The target was an ABM domain-containing protein from Chloroflexota.

Target sequence: MAIRLIVHLQALPGKQEEMVDAYRKRVKEVRSEPGCIDFRAFQDIENPDQIVLIEGWESQESLTVHGSVPKDPSATDPQSLRTAVGHERYEYE

Starting nanobody, numbered sequentially along the chain: EVQLVESGGGLVQPGGSLRLSCAASGGTFSDYWWGWFRQAPGKEREFVAAIRASSGITAYADSVKGRFTISADNSKNTAYLQMNSLKPEDTAVYYCAKLAPGKPFDWGQGTLVTVSS

Here is the predicted structure of the unmutated complex.
């Protein structure tokens, strides 16, 4: 059972551009992880301080591994630049 | 097709150690990770450890950090799981897996580890 995640994020005040730049690097890193089908970030046209992540994972096991893979300590962690405002999870074949 | 064979399971006392091995054959391996998972009776299969073959980057479940070490020998197409300070809660069938981006995992048959007095 593959998993689709849609994650809604809000940049911290004044951090919009830094957040976008951090995600440019982060999406490439995540795409190399086991079972990652796709990991993309989209900036809201009307509210550019908002980003939506659209993720595809082959299984719950791949998503669990993703949560355990250490982030690059030399790169800015995008989580430090934003808050999560919502998420959606779908399972599909 | 990829075939994975685990070995090294057995009975061990609490506080003891075991080393599991996973040998792979067949298939094509370009960019992949080795993984170890475990399943206790009546529970879902849970993640234990993974290592990226090309870089050696490792990931561990919180429950095993500091006690278990994953490693790989690419020349022998083999991965290892060194399990130290074993607890009864570590009792499970341990599965090795080949993990690649965008693909279903390839699983071994499992090896039983029992931690008991």
């Amino acid at each position: 059972m593959a998993i689709r995640l849609i994650v809604h994020l809000q940049a911290l005040p004044g951090k919009q551009e830094e957040m976008v730049d951090a995600y440019r690097k982060r999406v490439k890193e995540v795409r190399s992880e086991p079972g990652c089908i796709d990991f993309r970030a989209f900036q809201d046209i009307e509210n550019p301080d908002q980003i939506v992540l659209i993720e595809g994972w082959e299984s719950q096991e791949s998503l669990t591994v993703h949560g355990s893979v250490p982030k690059d300590p030399s790169a800015t962690d995008p989580q430090s630049l934003r808050t999560a405002v919502g998420h959606e999870r779908y399972e599909y074949e | 097709e990829v075939q994975l064979v685990e070995s090294g399971g057995g009975l061990v006392q609490p506080g003891g150690s075991l080393r599991l091995s996973c040998a792979a054959s067949g298939g094509t391996f370009s960019d992949y990770w080795w993984g170890w998972f475990r399943q206790a009776p009546g529970k879902e299969r849970e993640f234990v450890a993974a290592i990226r073959a090309s870089s050696g980057i490792t990931a561990y479940a919180d429950s095993v950090k500091g006690r278990f070490t994953i490693s790989a020998d690419n020349s022998k197409n083999t991965a290892y799981l060194q399990m130290n300070s074993l607890k009864p809660e570590d009792t499970a069938v341990y599965y090795c897996a080949k993990l690649a981006p965008g693909k279903p995992f390839d699983w071994g048959q499992g090896t039983l580890v029992t931690v008991s007095s």

Every structure and binding outcome described here was predicted by computation rather than measured.

The first variant changed the binder's tryptophan 33 to leucine and arginine 52 to tyrosine. Trp33, in CDR1, had rested on the target's Pro34 and Val69, while Arg52, in CDR2, had grazed its Ser32. The pair made predicted binding far worse, and the starting design remained the parent sequence. No reliable binding pose emerged. Losing the broad tryptophan ring may have hurt, but either edit could have been responsible.

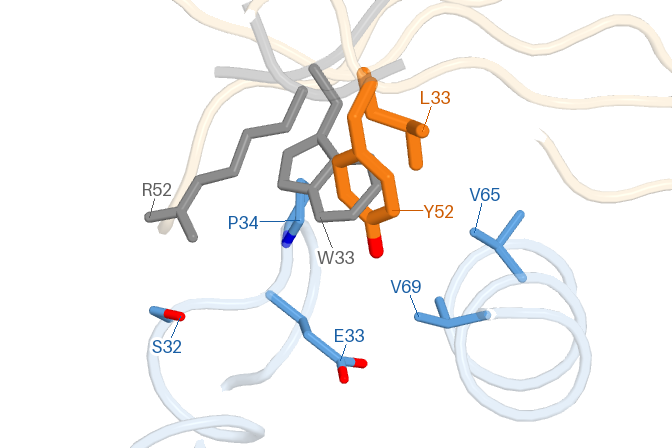
Tryptophan 33 to leucine and arginine 52 to tyrosine near target Ser32, Pro34 and Val69, with old side chains gray, new ones orange and target residues blue. Only one of the repeated predictions is pictured each time, with dashes for its possible hydrogen bonds; the text follows the consensus of the predictions, so the two can differ.

Next came arginine 52 to glutamate and, in CDR3, leucine 99 to tyrosine. The old residues had brushed target Ser32 and leaned on target Pro34, respectively. Predicted affinity was severely compromised, and the edits were dropped. The binder could not be placed with confidence, so the charge reversal and the added bulk both remained suspects.

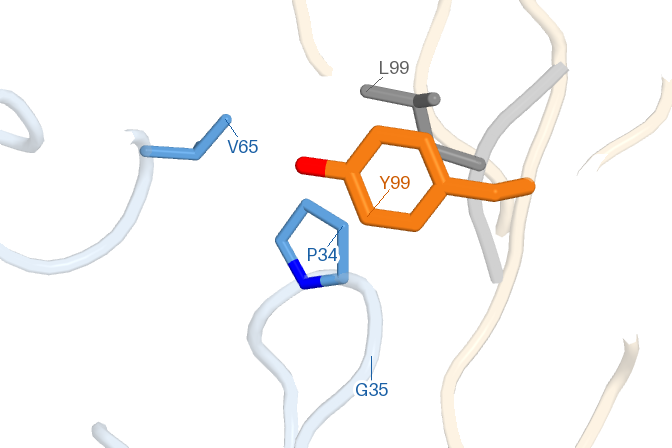
Leucine 99 to tyrosine, laid onto the parent's pose beside target Pro34, Gly35 and Val65.

Alanine 100 to proline and proline 101 to leucine altered neighbors in CDR3. Ala100 had formed a backbone-to-backbone hydrogen bond with target Gly35, and Pro101 had sat against target Ser32. Once both edits were in, computed affinity was lower, and neither was kept. The hydrogen bond survived, and Leu101 reached target Glu33 as well as Ser32, so the contacts did not explain the loss. Moving a rigid proline may have strained the loop.

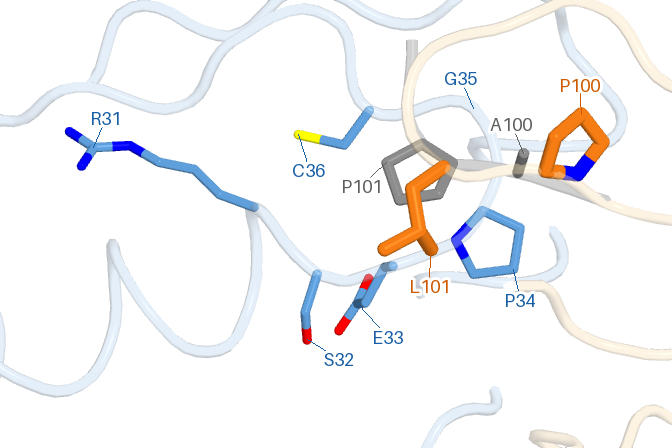
Alanine 100 to proline and proline 101 to leucine, along target Arg31 through Cys36.

Another variant paired threonine 58 to isoleucine in CDR2 with glycine 102 to arginine in CDR3. Thr58 had only skimmed target Pro70, while Gly102 had shared a backbone hydrogen bond with target Cys36. This form was predicted to grip more tightly and became the parent sequence. Arg102 kept the backbone bond and lay against target Ile37, Ile58 stayed peripheral, and the binder's framework Phe37 picked up target Val65. Extra packing or a less floppy loop could have helped, though neither edit was tested alone.

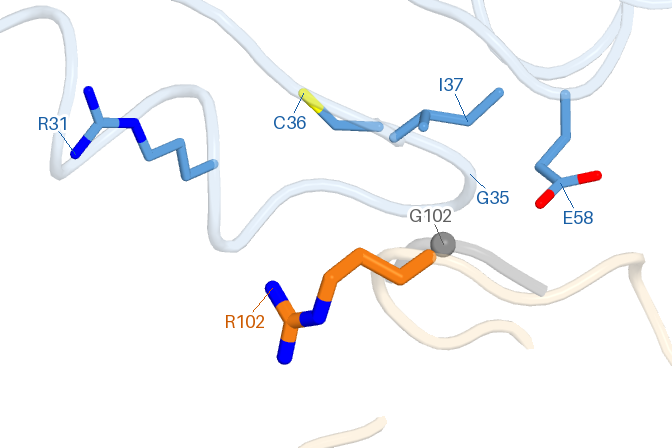
Glycine 102 to arginine, near target Cys36, Ile37 and Glu58.

Arginine 52 to valine, alanine 59 to tryptophan and alanine 100 to valine were tried together. Ala59, in CDR2, had nestled against target Ser68 and Val69, while Arg52 had grazed target Ser32 and Ala100 had bonded to target Gly35. Against the parent sequence, the modelled outcome was a large loss, and the variant was discarded. It had no dependable pose. Crowding by tryptophan in an alanine-sized space was one possible cause.

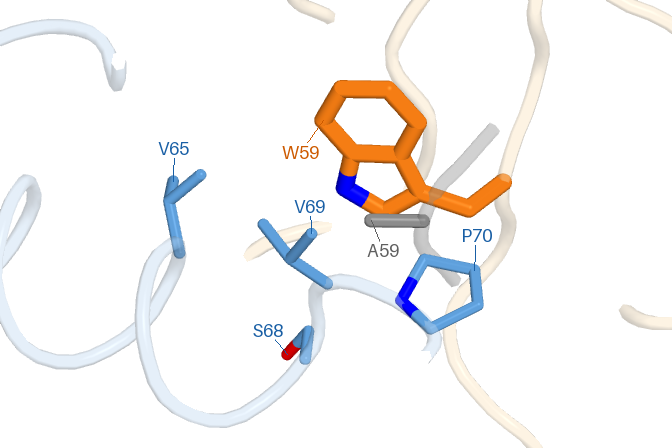
Alanine 59 to tryptophan, with target Val65, Ser68, Val69 and Pro70.

Leucine 99 to glycine removed a binder side chain that had rested on target Pro34. With this edit in place, the binder was expected to bind better, and it became the parent sequence. Gly99 hardly touched Pro34, but binder Trp33 gained a hydrogen bond to the backbone of target Ser32 and contact with target Glu33. Framework Phe47 also reached target Thr64, although binder Phe37 and Pro104 lost their packing against target Val65 and Glu58, respectively. Leucine had probably acted as a spacer, keeping the target loop from settling against Trp33.

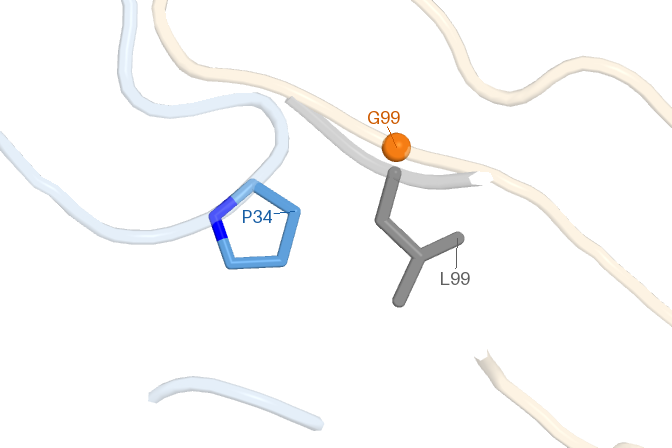
Leucine 99 to glycine, beside target Pro34.

The next edits were isoleucine 57 to arginine, in CDR2, and proline 101 to alanine. Ile57 had lain against target Pro70, and Pro101 against target Ser32. Together they made predicted binding worse and were left behind. Arg57 formed a salt bridge with target Glu29 and touched Val69, while Ala101 still met target Ser32. The new charge pair may not have repaid the loss of nonpolar packing or loop stiffness.

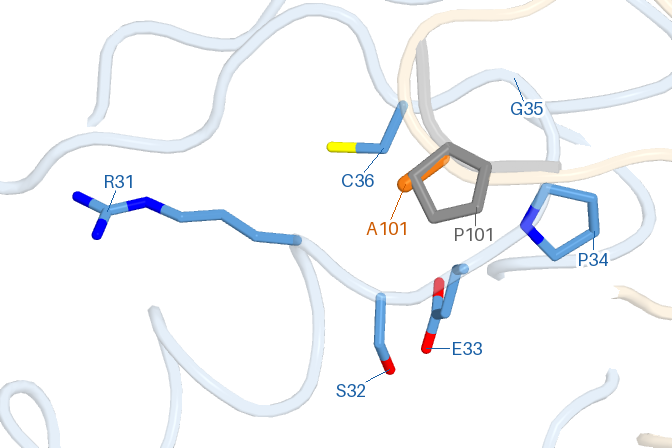
Proline 101 to alanine, beside the target stretch from Arg31 to Cys36.

Isoleucine 57 to threonine was combined with glycine 99 to histidine and arginine 102 to tyrosine. On the target, Ile57 had contacted Pro70, Gly99 had skimmed Pro34, and Arg102 had held Cys36 and Ile37. Computed affinity was badly compromised, so the parent sequence stood. No trustworthy complex was predicted. Histidine may have refilled the space opened at position 99, but its effect could not be separated from the others.

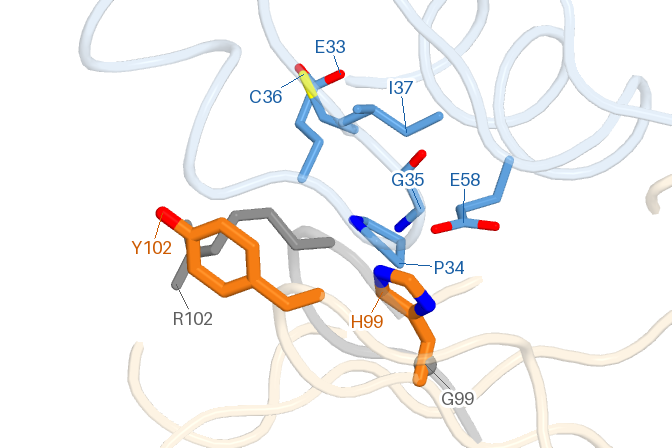
Arginine 102 to tyrosine and glycine 99 to histidine, laid onto the parent's pose near target Pro34, Cys36 and Ile37.

Then came arginine 52 to tyrosine, glycine 99 to serine and phenylalanine 105 to tryptophan. By now Arg52 hydrogen-bonded to target Ser32. Gly99 lay just within reach of target Pro34, and Phe105, in CDR3, covered target Pro34, Glu61 and Ser62. With these edits in the sequence, predicted affinity was lower, and the set was rejected. Ser99 packed against target Pro34 and bonded to the Gly35 backbone, while Trp105 bonded to target Ser62 and touched Pro34 and Val65. Tyr52, however, lost the bond to Ser32. That loss, or the return of a side chain at 99, may have outweighed the additions.

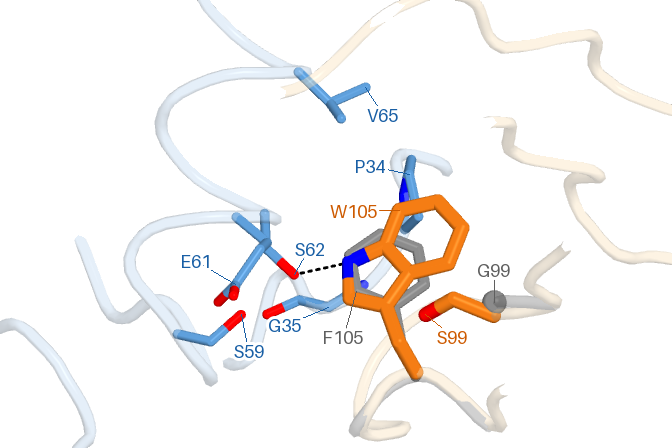
Phenylalanine 105 to tryptophan and glycine 99 to serine, with target Pro34, Gly35, Ser62 and Val65.

Isoleucine 57 to arginine was also tried alone, replacing the binder's contact with target Pro70. The arginine form was modelled to grip less tightly and was not kept. It made a salt bridge with target Glu29, touched Val69 and hydrogen-bonded to the Pro70 backbone, but it also came close to the target's positively charged Arg26. Repulsion there, along with the lost fit of isoleucine against the proline ring, probably cost more than the polar contacts returned.

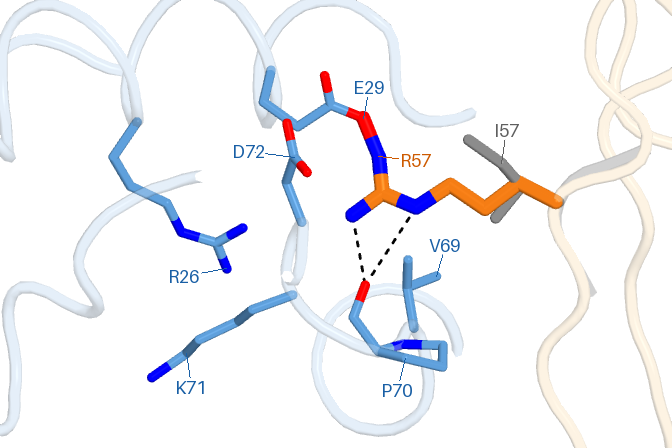
Isoleucine 57 to arginine, among target Arg26, Glu29, Val69 and Pro70.

A CDR3 variant changed lysine 103 to arginine, proline 104 to lysine and phenylalanine 105 to tryptophan. On the target, Lys103 had brushed Gly35 and Glu58, Pro104 had brushed Glu58, and Phe105 had covered Pro34, Glu61 and Ser62. The predicted outcome was a gain, making this the new parent sequence. Arg103 remained marginal, Lys104 packed against target Glu58, and binder Phe37 regained target Val65. Trp105 stayed on target Pro34 and hydrogen-bonded to Ser62, which phenylalanine's ring cannot do. That bond and a positive charge near Glu58 were plausible contributors, though neither was isolated.

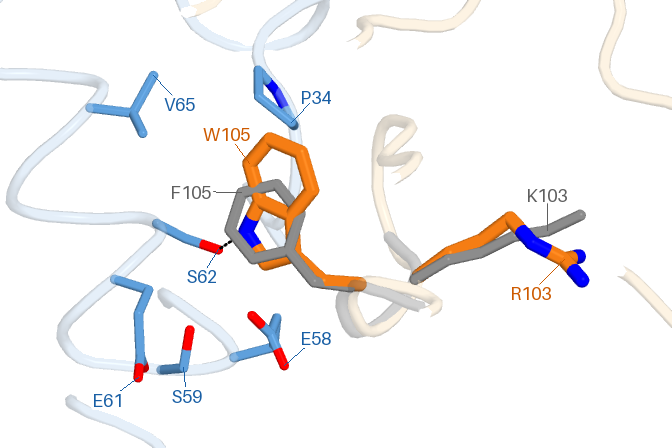
Phenylalanine 105 to tryptophan and lysine 103 to arginine, near target Pro34, Glu58 and Ser62.

Tryptophan 33 to tyrosine, proline 101 to arginine and arginine 102 to methionine followed. Trp33 had engaged target Ser32, Glu33, Pro34 and Val69, Pro101 had met target Arg31 and Ser32, and Arg102 had held target Cys36 and Ile37. With these in place, the binder was expected to bind far worse, and they were dropped. No convincing pose was found. Shrinking the well-connected Trp33 while loosening CDR3 may have removed too much support around one target loop.

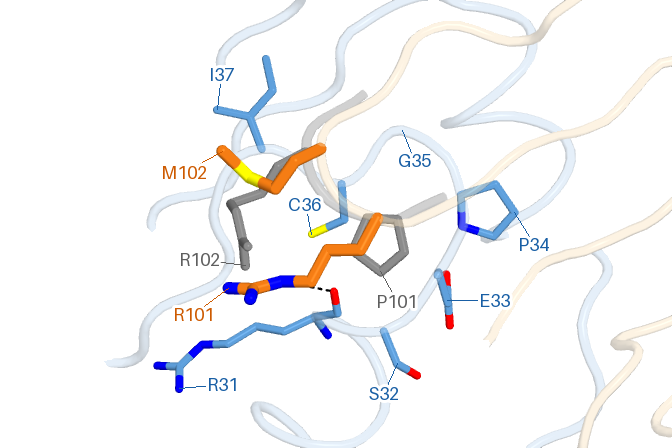
Proline 101 to arginine and arginine 102 to methionine, along target Arg31 through Ile37.

Alanine 59 to tyrosine replaced the binder's small contact with target Ser68 and Val69. This single edit made predicted binding far worse and was discarded. Tyr59 hydrogen-bonded to target Glu29 and spread across Val69 through Asp72, but the whole binder shifted. Despite some new contacts for its Trp33 and Phe47, its Phe37 lost target Glu61 and its Phe47 lost target Thr64 and Val65. The large ring apparently levered the framework away from the target helix.

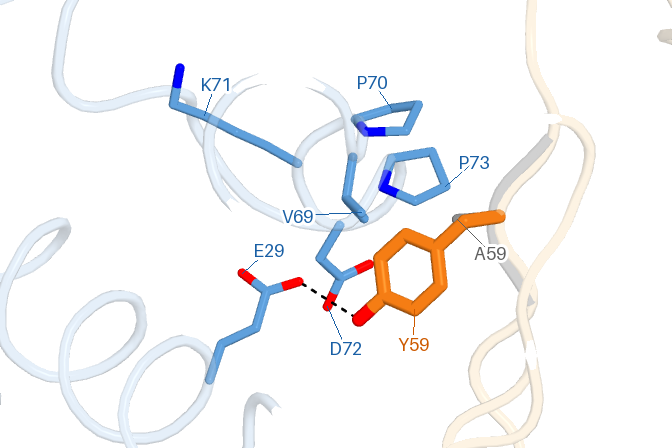
Alanine 59 to tyrosine, with the parent laid onto the variant's pose near target Glu29 and Val69 through Pro73.

Arginine 52 to lysine exchanged the binder side chain that hydrogen-bonded to target Ser32. Predicted affinity was essentially unaltered, and the parent sequence kept its arginine. Lys52 made the same bond, suggesting that either long, positively charged donor could serve.

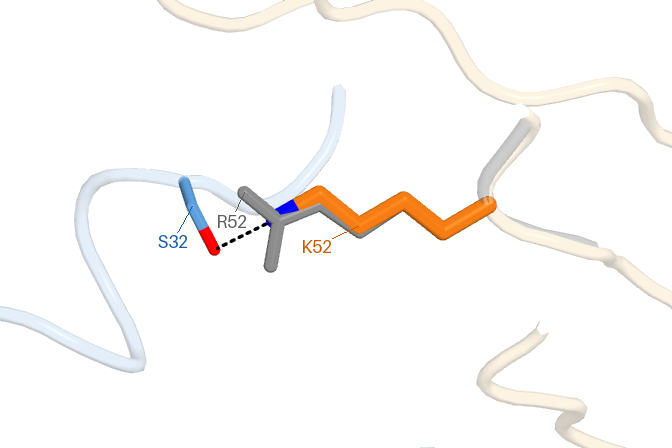
Arginine 52 to lysine, beside target Ser32.

Alanine 59 to asparagine came with glycine 99 to serine and arginine 102 to tyrosine. On the target, Ala59 had met Ser68 and Val69, Gly99 had grazed Pro34, and Arg102 had engaged Cys36 and Ile37. Once these edits were in, computed affinity was far lower, and none was retained. The pose was too uncertain to interpret, though enlarging both small residues may have crowded the interface.

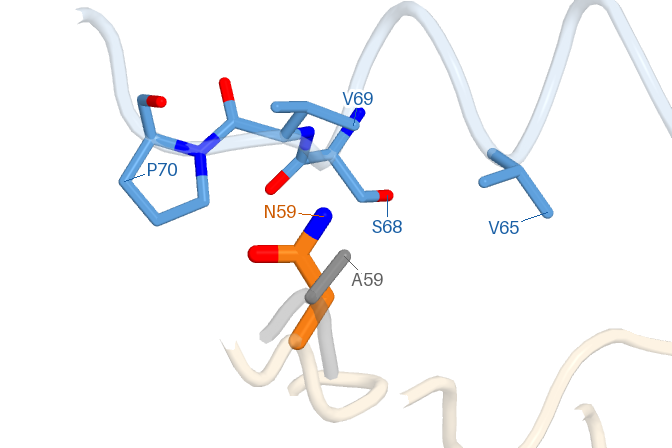
Alanine 59 to asparagine, with target Val65, Ser68, Val69 and Pro70.

Glycine 99 to leucine, lysine 104 to proline and tryptophan 105 to phenylalanine restored three starting residues. Gly99 had skimmed target Pro34, Lys104 had lain against target Glu58, and Trp105 had held target Pro34 and Ser62. This form was predicted to grip far less tightly and was set aside. All three restored residues packed against the target, but the hydrogen bond to Ser62 vanished, and binder Trp33 lost its bond to target Ser32 and its contact with Glu33. This supported the idea that Leu99 kept Trp33 from seating fully.

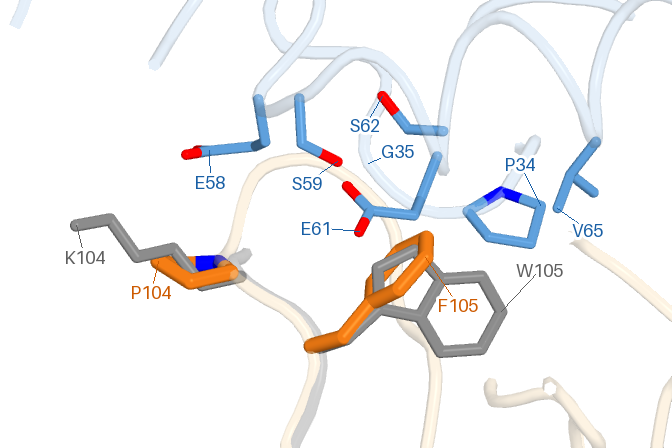
Tryptophan 105 to phenylalanine and lysine 104 to proline, near target Pro34, Glu58, Glu61 and Ser62.

Arginine 102 to threonine was paired with arginine 103 to lysine. Arg102 had bonded to target Cys36 and leaned on Ile37, while Arg103 had only brushed target Gly35 and Glu58. The modelled outcome was roughly a wash, so the parent sequence stayed. Thr102 kept the backbone bond but gave up Ile37, and Lys103 remained peripheral. The Ile37 contact therefore appeared dispensable.

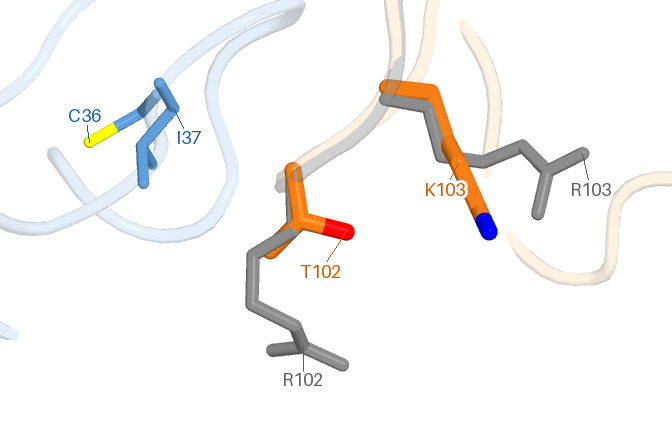
Arginine 102 to threonine and arginine 103 to lysine, beside target Cys36 and Ile37.

The best design overall carried threonine 58 to isoleucine, leucine 99 to glycine, glycine 102 to arginine, lysine 103 to arginine, proline 104 to lysine and phenylalanine 105 to tryptophan. It was predicted to bind far better than the start, with a confidently modelled interface.

Final sequence: EVQLVESGGGLVQPGGSLRLSCAASGGTFSDYWWGWFRQAPGKEREFVAAIRASSGIIAYADSVKGRFTISADNSKNTAYLQMNSLKPEDTAVYYCAKGAPRRKWDWGQGTLVTVSS

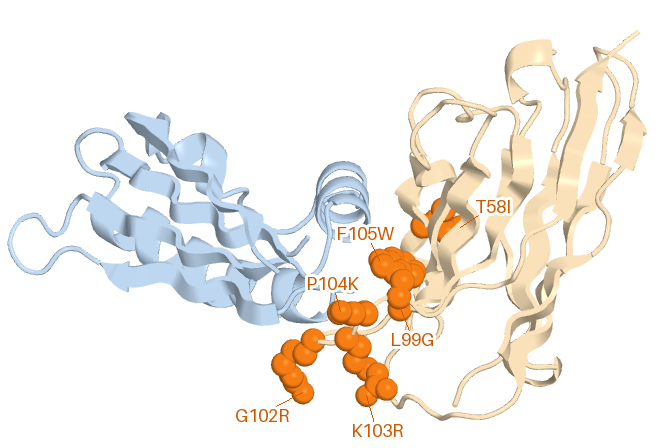
The final complex, with the target pale blue, the binder pale orange and side chains that differ from the start as orange spheres.

The predictions favored a binder that fitted closely around the target's Ser32 to Cys36 stretch. That meant keeping the large ring of Trp33, making room with glycine at 99, and offering target Ser32 an arginine or lysine at 52. Binder positions 100 and 102 held target Gly35 and Cys36 through their backbones, with Pro101 between them, and either arginine or threonine was tolerated at 102.

Along the target's Glu61 to Ser68 helix, the favored design used framework Phe37, Phe47 and Trp107, plus a salt bridge from Arg45 to target Glu61, although none of these positions was varied. Lys104 beside target Glu58 and Trp105 bonding to target Ser62 were favored as part of a group. Near target Val69 and Pro70, the preference was for nonpolar isoleucine at 57 and small alanine at 59.

The predictions argued against bulk at binder positions 59 and 99, against arginine at 57 and, less certainly, against replacing Trp33 or Pro101. Extra contacts at an edited residue were a poor guide to predicted binding when they came at the expense of the fit elsewhere.